Client: The target is a DUF721 domain-containing protein from Thermodesulfobacteriota: MRQWKKIQEVLRAVIDISSAISTVMSRLKKLSDGHYVELLTFKKDRSIRIVKISDGELLVVESGYARERLQVAPDKLKTTLKKLIKKEFPRSNKLHLNFGEQPDS

The starting antibody Fv, with its heavy chain (HC) and light chain (LC) each numbered sequentially, is: VH: EVQLVQSGAEVKKPGSSVKVSCKASGGTIRNSAVNWVRQAPGQGLEWMGGIYTFSGKANYAQKFQGRVTITADESTSTAYMELSSLRSEDTAVYFCARTAFSSGGGFEIWGQGTMVTVSS VL: QSVLTQPPSASGTPGLRVTISCSGSSSNFRGYKFNWYQHLPGTAPKLLIHSNNKRASGVPDRFSGSKSGTSASLAISGLQSEDEADYYCAARDSSTSVWVFGGGTKLTVL

Consultant: The structures are models, so every effect on binding is a prediction rather than a measurement.

Client: What does HC Y52T do, in CDR-H2?

Consultant: The starting design has no reliable pose, so Tyr52's partners are unknown. The swap is predicted to diminish binding. The threonine version can't be placed either, leaving no contacts to explain it. The start remains the incumbent, the best design so far and the base for the next swap.

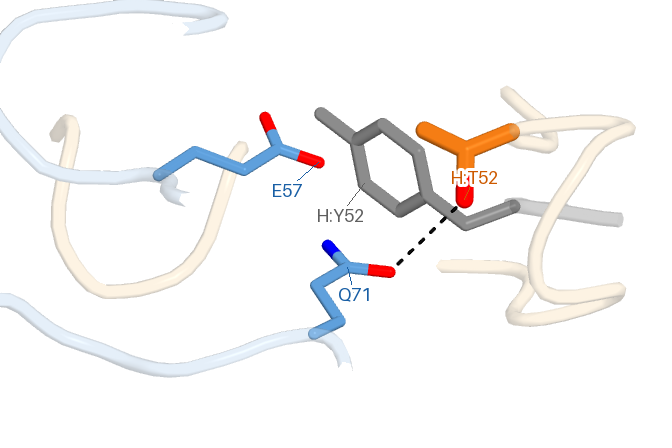
HC Y52T near target Glu57 and Gln71, with the old side chain gray, the new one orange and the target's residues blue. These views use one predicted model apiece and draw its polar contacts as dashes; the text goes by what most predictions agree on, which may be fewer bonds.

Client: And HC F54W, in the same loop, where the old contacts are equally unknown?

Consultant: It is predicted to boost binding and becomes the incumbent. A defined pose appears, with Trp54 resting against target Ile53, Leu59 and Arg69 and hydrogen-bonding to Gln71. The larger indole probably covers this partly hydrophobic strand surface better, and it offers an NH donor that phenylalanine lacks.

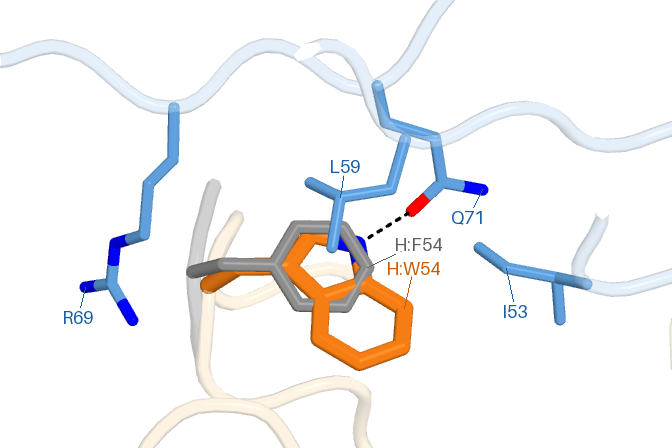
HC F54W with target Ile53, Leu59, Arg69 and Gln71.

Client: What about HC G106A/E108G, in CDR-H3?

Consultant: Gly106 has no lasting contact, while Glu108 lies near the similarly charged target Asp104. This design is predicted to bind more tightly, and both swaps carry forward. Neither new residue steadily touches the target. Relief of charge repulsion is plausible, though the two effects can't be separated.

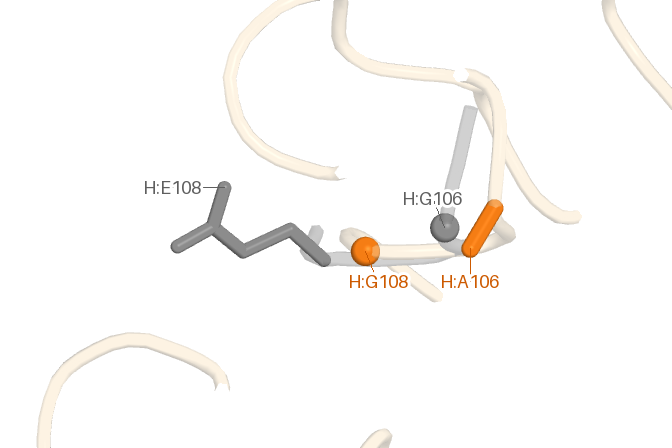
HC G106A/E108G, with no target residue close enough to draw.

Client: LC Lys33, in CDR-L1, lies against target Asp33 and forms a salt bridge with it. How does LC K33R fare?

Consultant: It is predicted to bind far more weakly, and the pose becomes uncertain. The charge is unchanged, so arginine's longer reach and broader tip may fit poorly here.

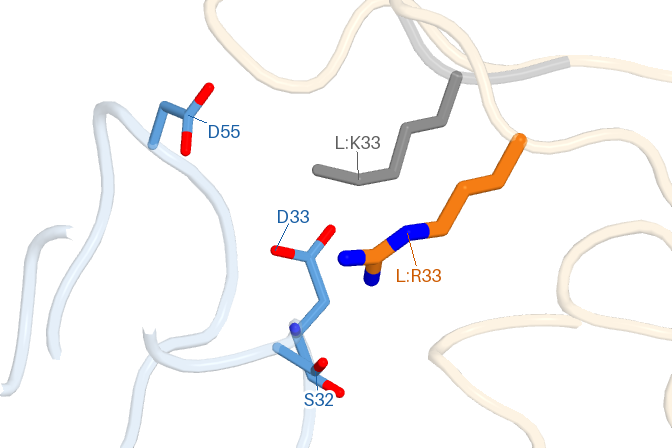
LC K33R with target Ser32, Asp33 and Asp55.

Client: HC Ser102, in CDR-H3, hydrogen-bonds to target Asp104 through both backbone and side chain. What happens with HC S102D?

Consultant: That is predicted to diminish binding sharply, with no dependable pose left. Replacing the hydroxyl with a carboxylate likely removes a donor and repels Asp104.

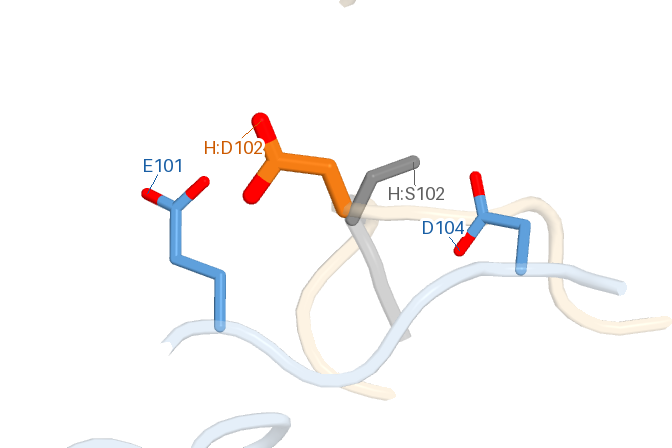
HC S102D laid onto the incumbent's pose, beside target Glu101 and Asp104.

Client: And HC S102L, replacing that same serine?

Consultant: It is predicted to bind more weakly, though the drop is smaller than with aspartate. Leu102 keeps the backbone bond to target Asp104 and meets Gly34 and Glu101, but the side-chain bond is gone. Packing shifts elsewhere too, with HC Tyr52 leaving target Ile53. The added bulk apparently can't make up for the hydroxyl.

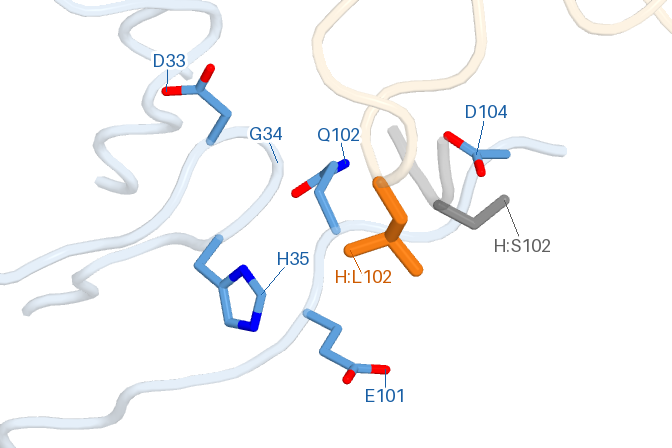
HC S102L with target Gly34, Glu101 and Asp104.

Client: LC Gly31, in CDR-L1, only grazes target Asp55. What does LC G31P do?

Consultant: The swap is predicted to diminish binding. Pro31 finds no steady partner, so the contacts explain little. Proline may restrict a backbone shape that glycine allows.

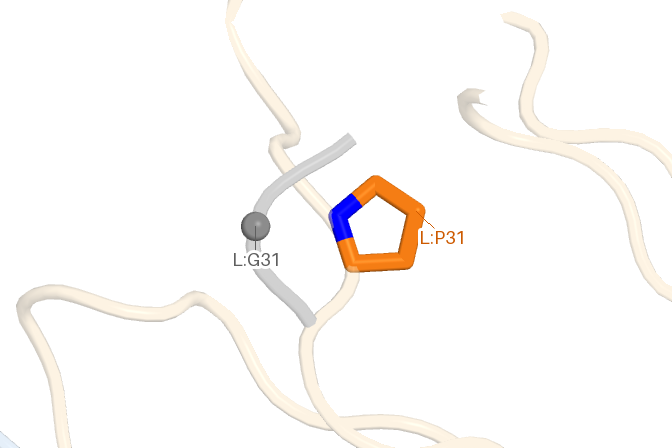
LC G31P, with the incumbent laid onto the new pose and no target residue near enough to draw.

Client: HC Phe101, in CDR-H3, nestles against target Gly34, Val51 and Gln102, and its backbone bonds to Asp104. What about HC F101L?

Consultant: This design is predicted to bind much more weakly. Leu101 touches target Ile53 instead, HC Ser102 loses its bonds to Asp104, and LC Lys33 loses its packing against target Asp33. The aromatic ring seems to seat the loop so that its neighbors can engage.

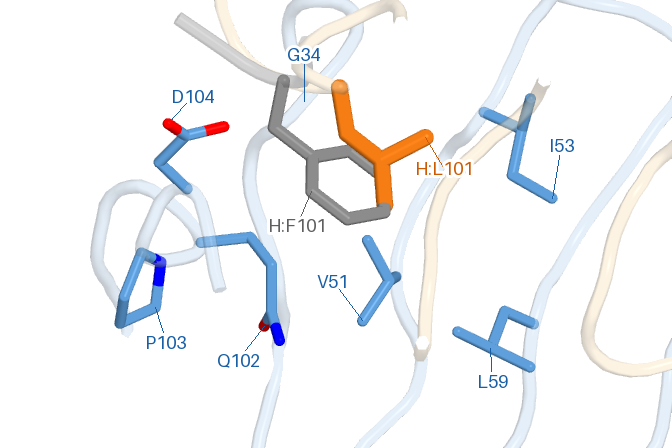
HC F101L with target Gly34, Val51, Ile53, Gln102 and Asp104.

Client: Suppose the lysine that pairs with target Asp33 changes too, in HC F101L/LC K33Y?

Consultant: Together they are predicted to diminish binding greatly, and no clear pose emerges. Tyrosine can't form the salt bridge, but the leucine swap is already costly alone, so tyrosine's share is unknown.

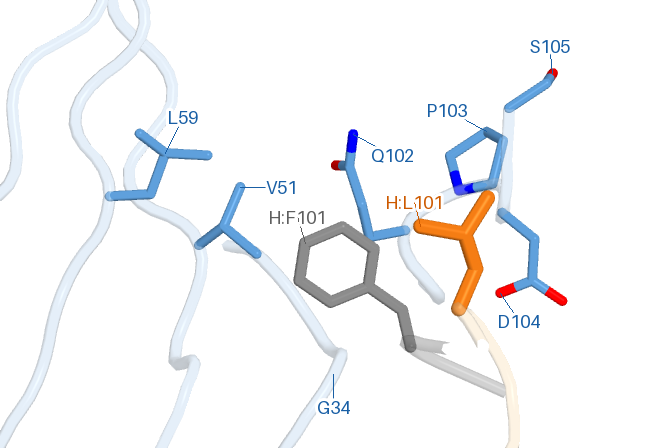
The HC F101L swap of this design, laid onto the incumbent's pose near target Gly34, Val51 and Gln102.

Client: And HC F101L/G104K, where Gly104 just brushes target Asp33?

Consultant: It is predicted to bind far more weakly, without a settled pose. Lysine could in principle pair with that aspartate, but nothing suggests it offsets the missing ring.

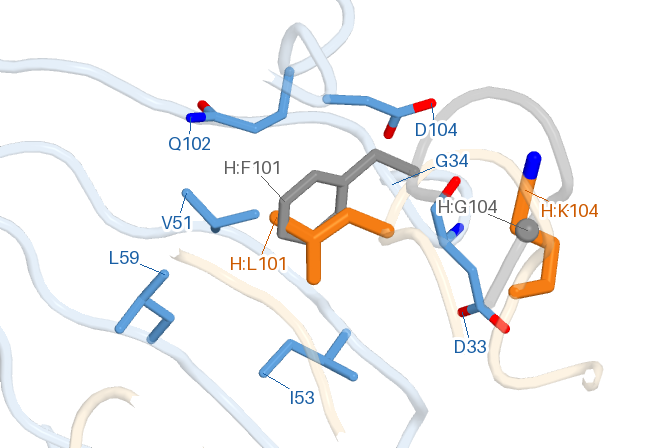
HC F101L/G104K with target Asp33, Gly34, Val51 and Gln102.

Client: What does HC R30L/W54S do?

Consultant: Arg30, in CDR-H1, sits near another positive charge, target Arg69, while Trp54 covers Ile53, Leu59, Arg69 and Gln71. The pair is predicted to diminish binding severely, and the Fv can't be placed reliably. Losing the indole probably outweighs any relief of repulsion, although neither swap is isolated.

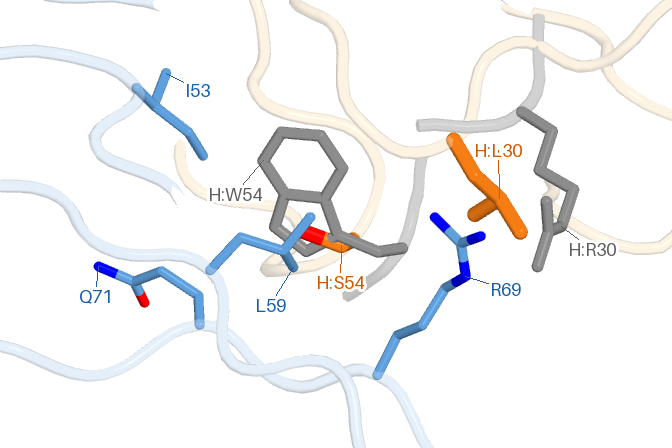
HC R30L/W54S with target Ile53, Leu59, Arg69 and Gln71.

Client: Back at the ring that meets target Gly34, Val51 and Gln102, how does HC F101D fare?

Consultant: It is predicted to bind much more weakly and has no trustworthy pose. Aspartate likely gives up the ring's packing, as leucine does, while adding negative charge near target Asp104.

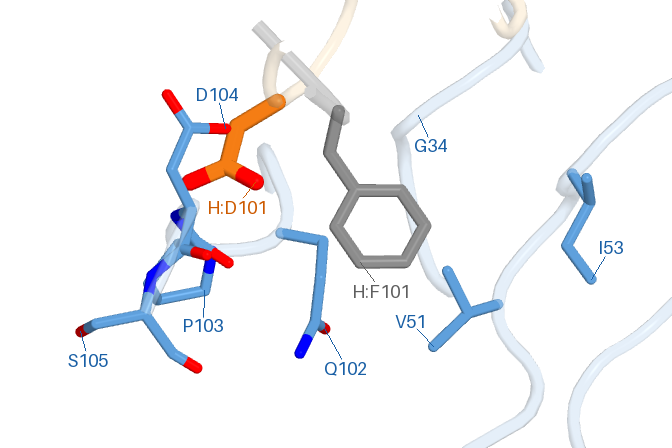
HC F101D laid onto the incumbent's pose, near target Gly34, Val51, Gln102 and Asp104.

Client: LC Arg92, in CDR-L3, forms a salt bridge with target Glu57. What about LC R92S?

Consultant: That is predicted to diminish binding steeply, leaving the pose unresolved. Serine is short and neutral, so the result suggests this charge pair helps anchor the Fv.

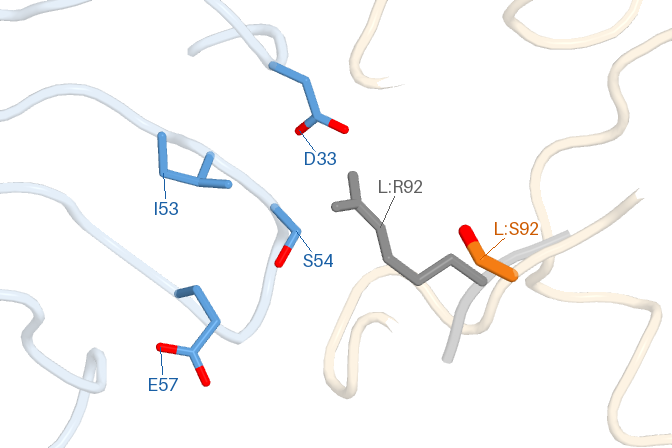
LC R92S with target Asp33, Ile53, Ser54 and Glu57.

Client: And HC S102L/LC R92E, changing partners of target Asp104 and Glu57 together?

Consultant: The design is predicted to bind far more weakly, with no credible pose. The drop exceeds that of HC S102L alone, plausibly because Glu92 turns attraction to Glu57 into repulsion.

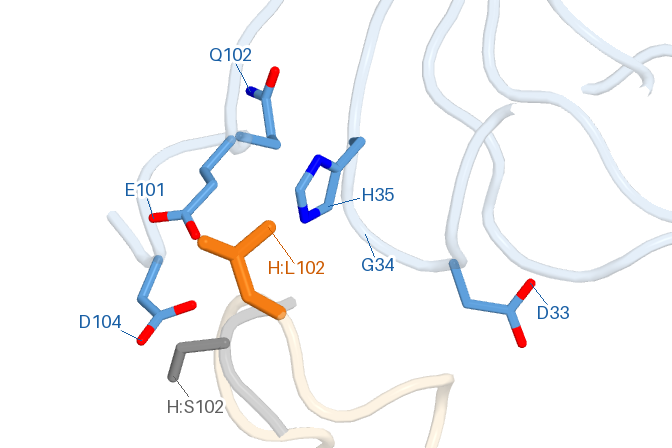
The HC S102L swap of this design, laid onto the incumbent's pose near target Gly34, Glu101 and Asp104.

Client: HC Trp54 hydrogen-bonds to target Gln71 on top of its packing, and HC Ser55 skims that glutamine. What does HC W54Y/S55N do?

Consultant: It is predicted to diminish binding greatly, and the placement becomes doubtful. Tyrosine, like the original phenylalanine, may not match the indole's shape, but Asn55 could also contribute.

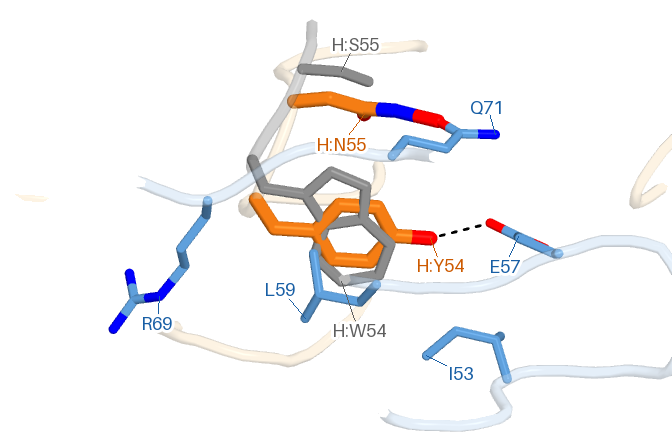
HC W54Y/S55N with target Ile53, Leu59, Arg69 and Gln71.

Client: In the incumbent, HC Tyr52 contacts target Ile53, Glu57 and Gln71, with a hydrogen bond to Glu57. How about HC Y52N?

Consultant: This one is predicted to bind much more weakly and lacks a clear pose. Asparagine, like threonine earlier, is polar but probably too short to reproduce tyrosine's reach and surface.

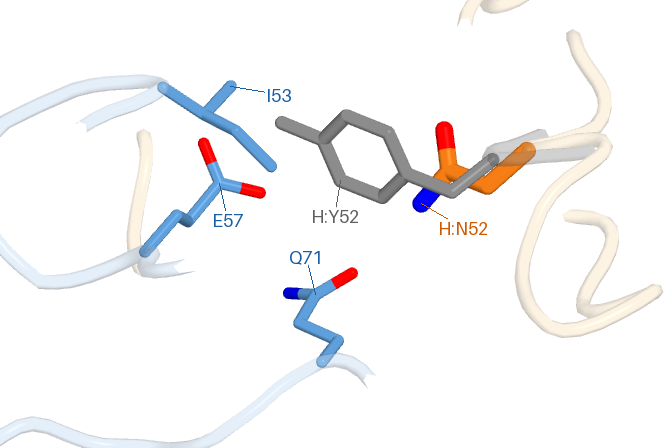
HC Y52N with target Ile53, Glu57 and Gln71.

Client: HC Asn31, in CDR-H1, hydrogen-bonds to target Arg69. What happens with HC N31D?

Consultant: The swap is predicted to boost binding and joins the incumbent. Asp31 forms a salt bridge with Arg69, likely helping by adding a complementary charge with almost no change in size.

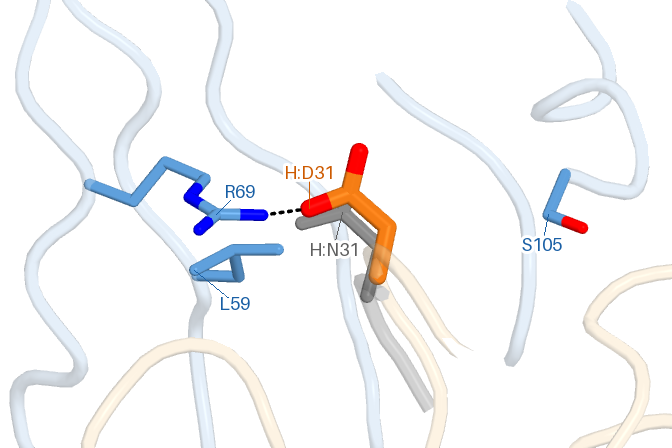
HC N31D with target Leu59, Arg69 and Ser105.

Client: What about HC G105F/F107I, in CDR-H3, where neither old residue holds a steady target contact?

Consultant: It is predicted to bind more tightly and becomes the incumbent. Phe105 settles against target Ile53, while Ile107 has no regular partner. HC Thr28 gains a backbone-to-backbone bond with target Ser105, HC Asp31 now also presses against Arg69, and HC Tyr52 loses its packing on Glu57. Covering more of the hydrophobic Ile53 may explain the gain, but neither swap can be credited alone.

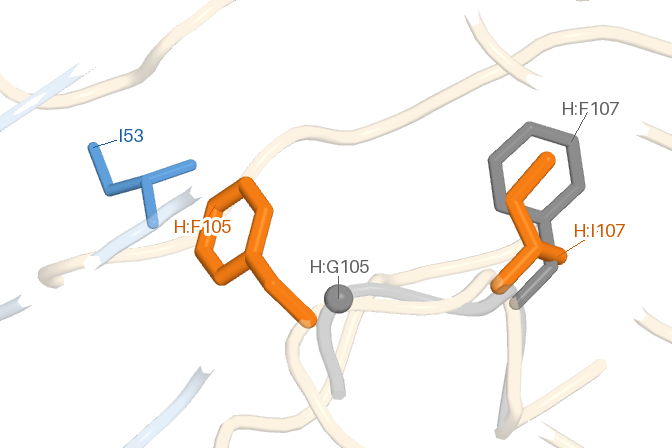
HC G105F/F107I with target Ile53.

Client: Which design is best overall?

Consultant: The one carrying HC N31D/F54W/G105F/G106A/F107I/E108G, with the LC unchanged. It is predicted to bind far more tightly than the start, with a confidently modeled interface. Its sequence is: VH: EVQLVQSGAEVKKPGSSVKVSCKASGGTIRDSAVNWVRQAPGQGLEWMGGIYTWSGKANYAQKFQGRVTITADESTSTAYMELSSLRSEDTAVYFCARTAFSSGFAIGIWGQGTMVTVSS VL: QSVLTQPPSASGTPGLRVTISCSGSSSNFRGYKFNWYQHLPGTAPKLLIHSNNKRASGVPDRFSGSKSGTSASLAISGLQSEDEADYYCAARDSSTSVWVFGGGTKLTVL

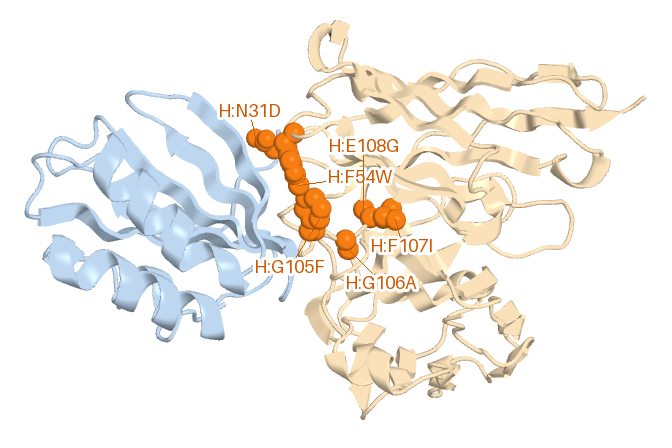
The whole final complex, with the target pale blue, the binder pale orange and the side chains that differ from the start as orange spheres.

Client: So what does this target want from a binder?

Consultant: The predictions favor aromatic rings on the target's strands. HC Trp54 covers Ile53, Leu59, Arg69 and Gln71, HC Phe101 meets Gly34 and Val51, and HC Tyr52 hydrogen-bonds to Glu57. HC Phe105 adds contact with Ile53, though its support comes from a paired swap.

Around those rings, they favor well-fitted partners for the target's charges: HC Asp31 for Arg69, LC Lys33 for Asp33 and LC Arg92 for Glu57. Target Asp104 takes a salt bridge from HC Arg98 and hydrogen bonds from the small HC Ser102.

They disfavor acidic side chains near target Asp104, smaller residues at HC 52, 54 or 101, leucine at HC 102, proline at LC 31 and loss of the positive charge at LC 92. Matching charge alone seems insufficient, since even arginine in place of LC Lys33 is predicted to diminish binding sharply.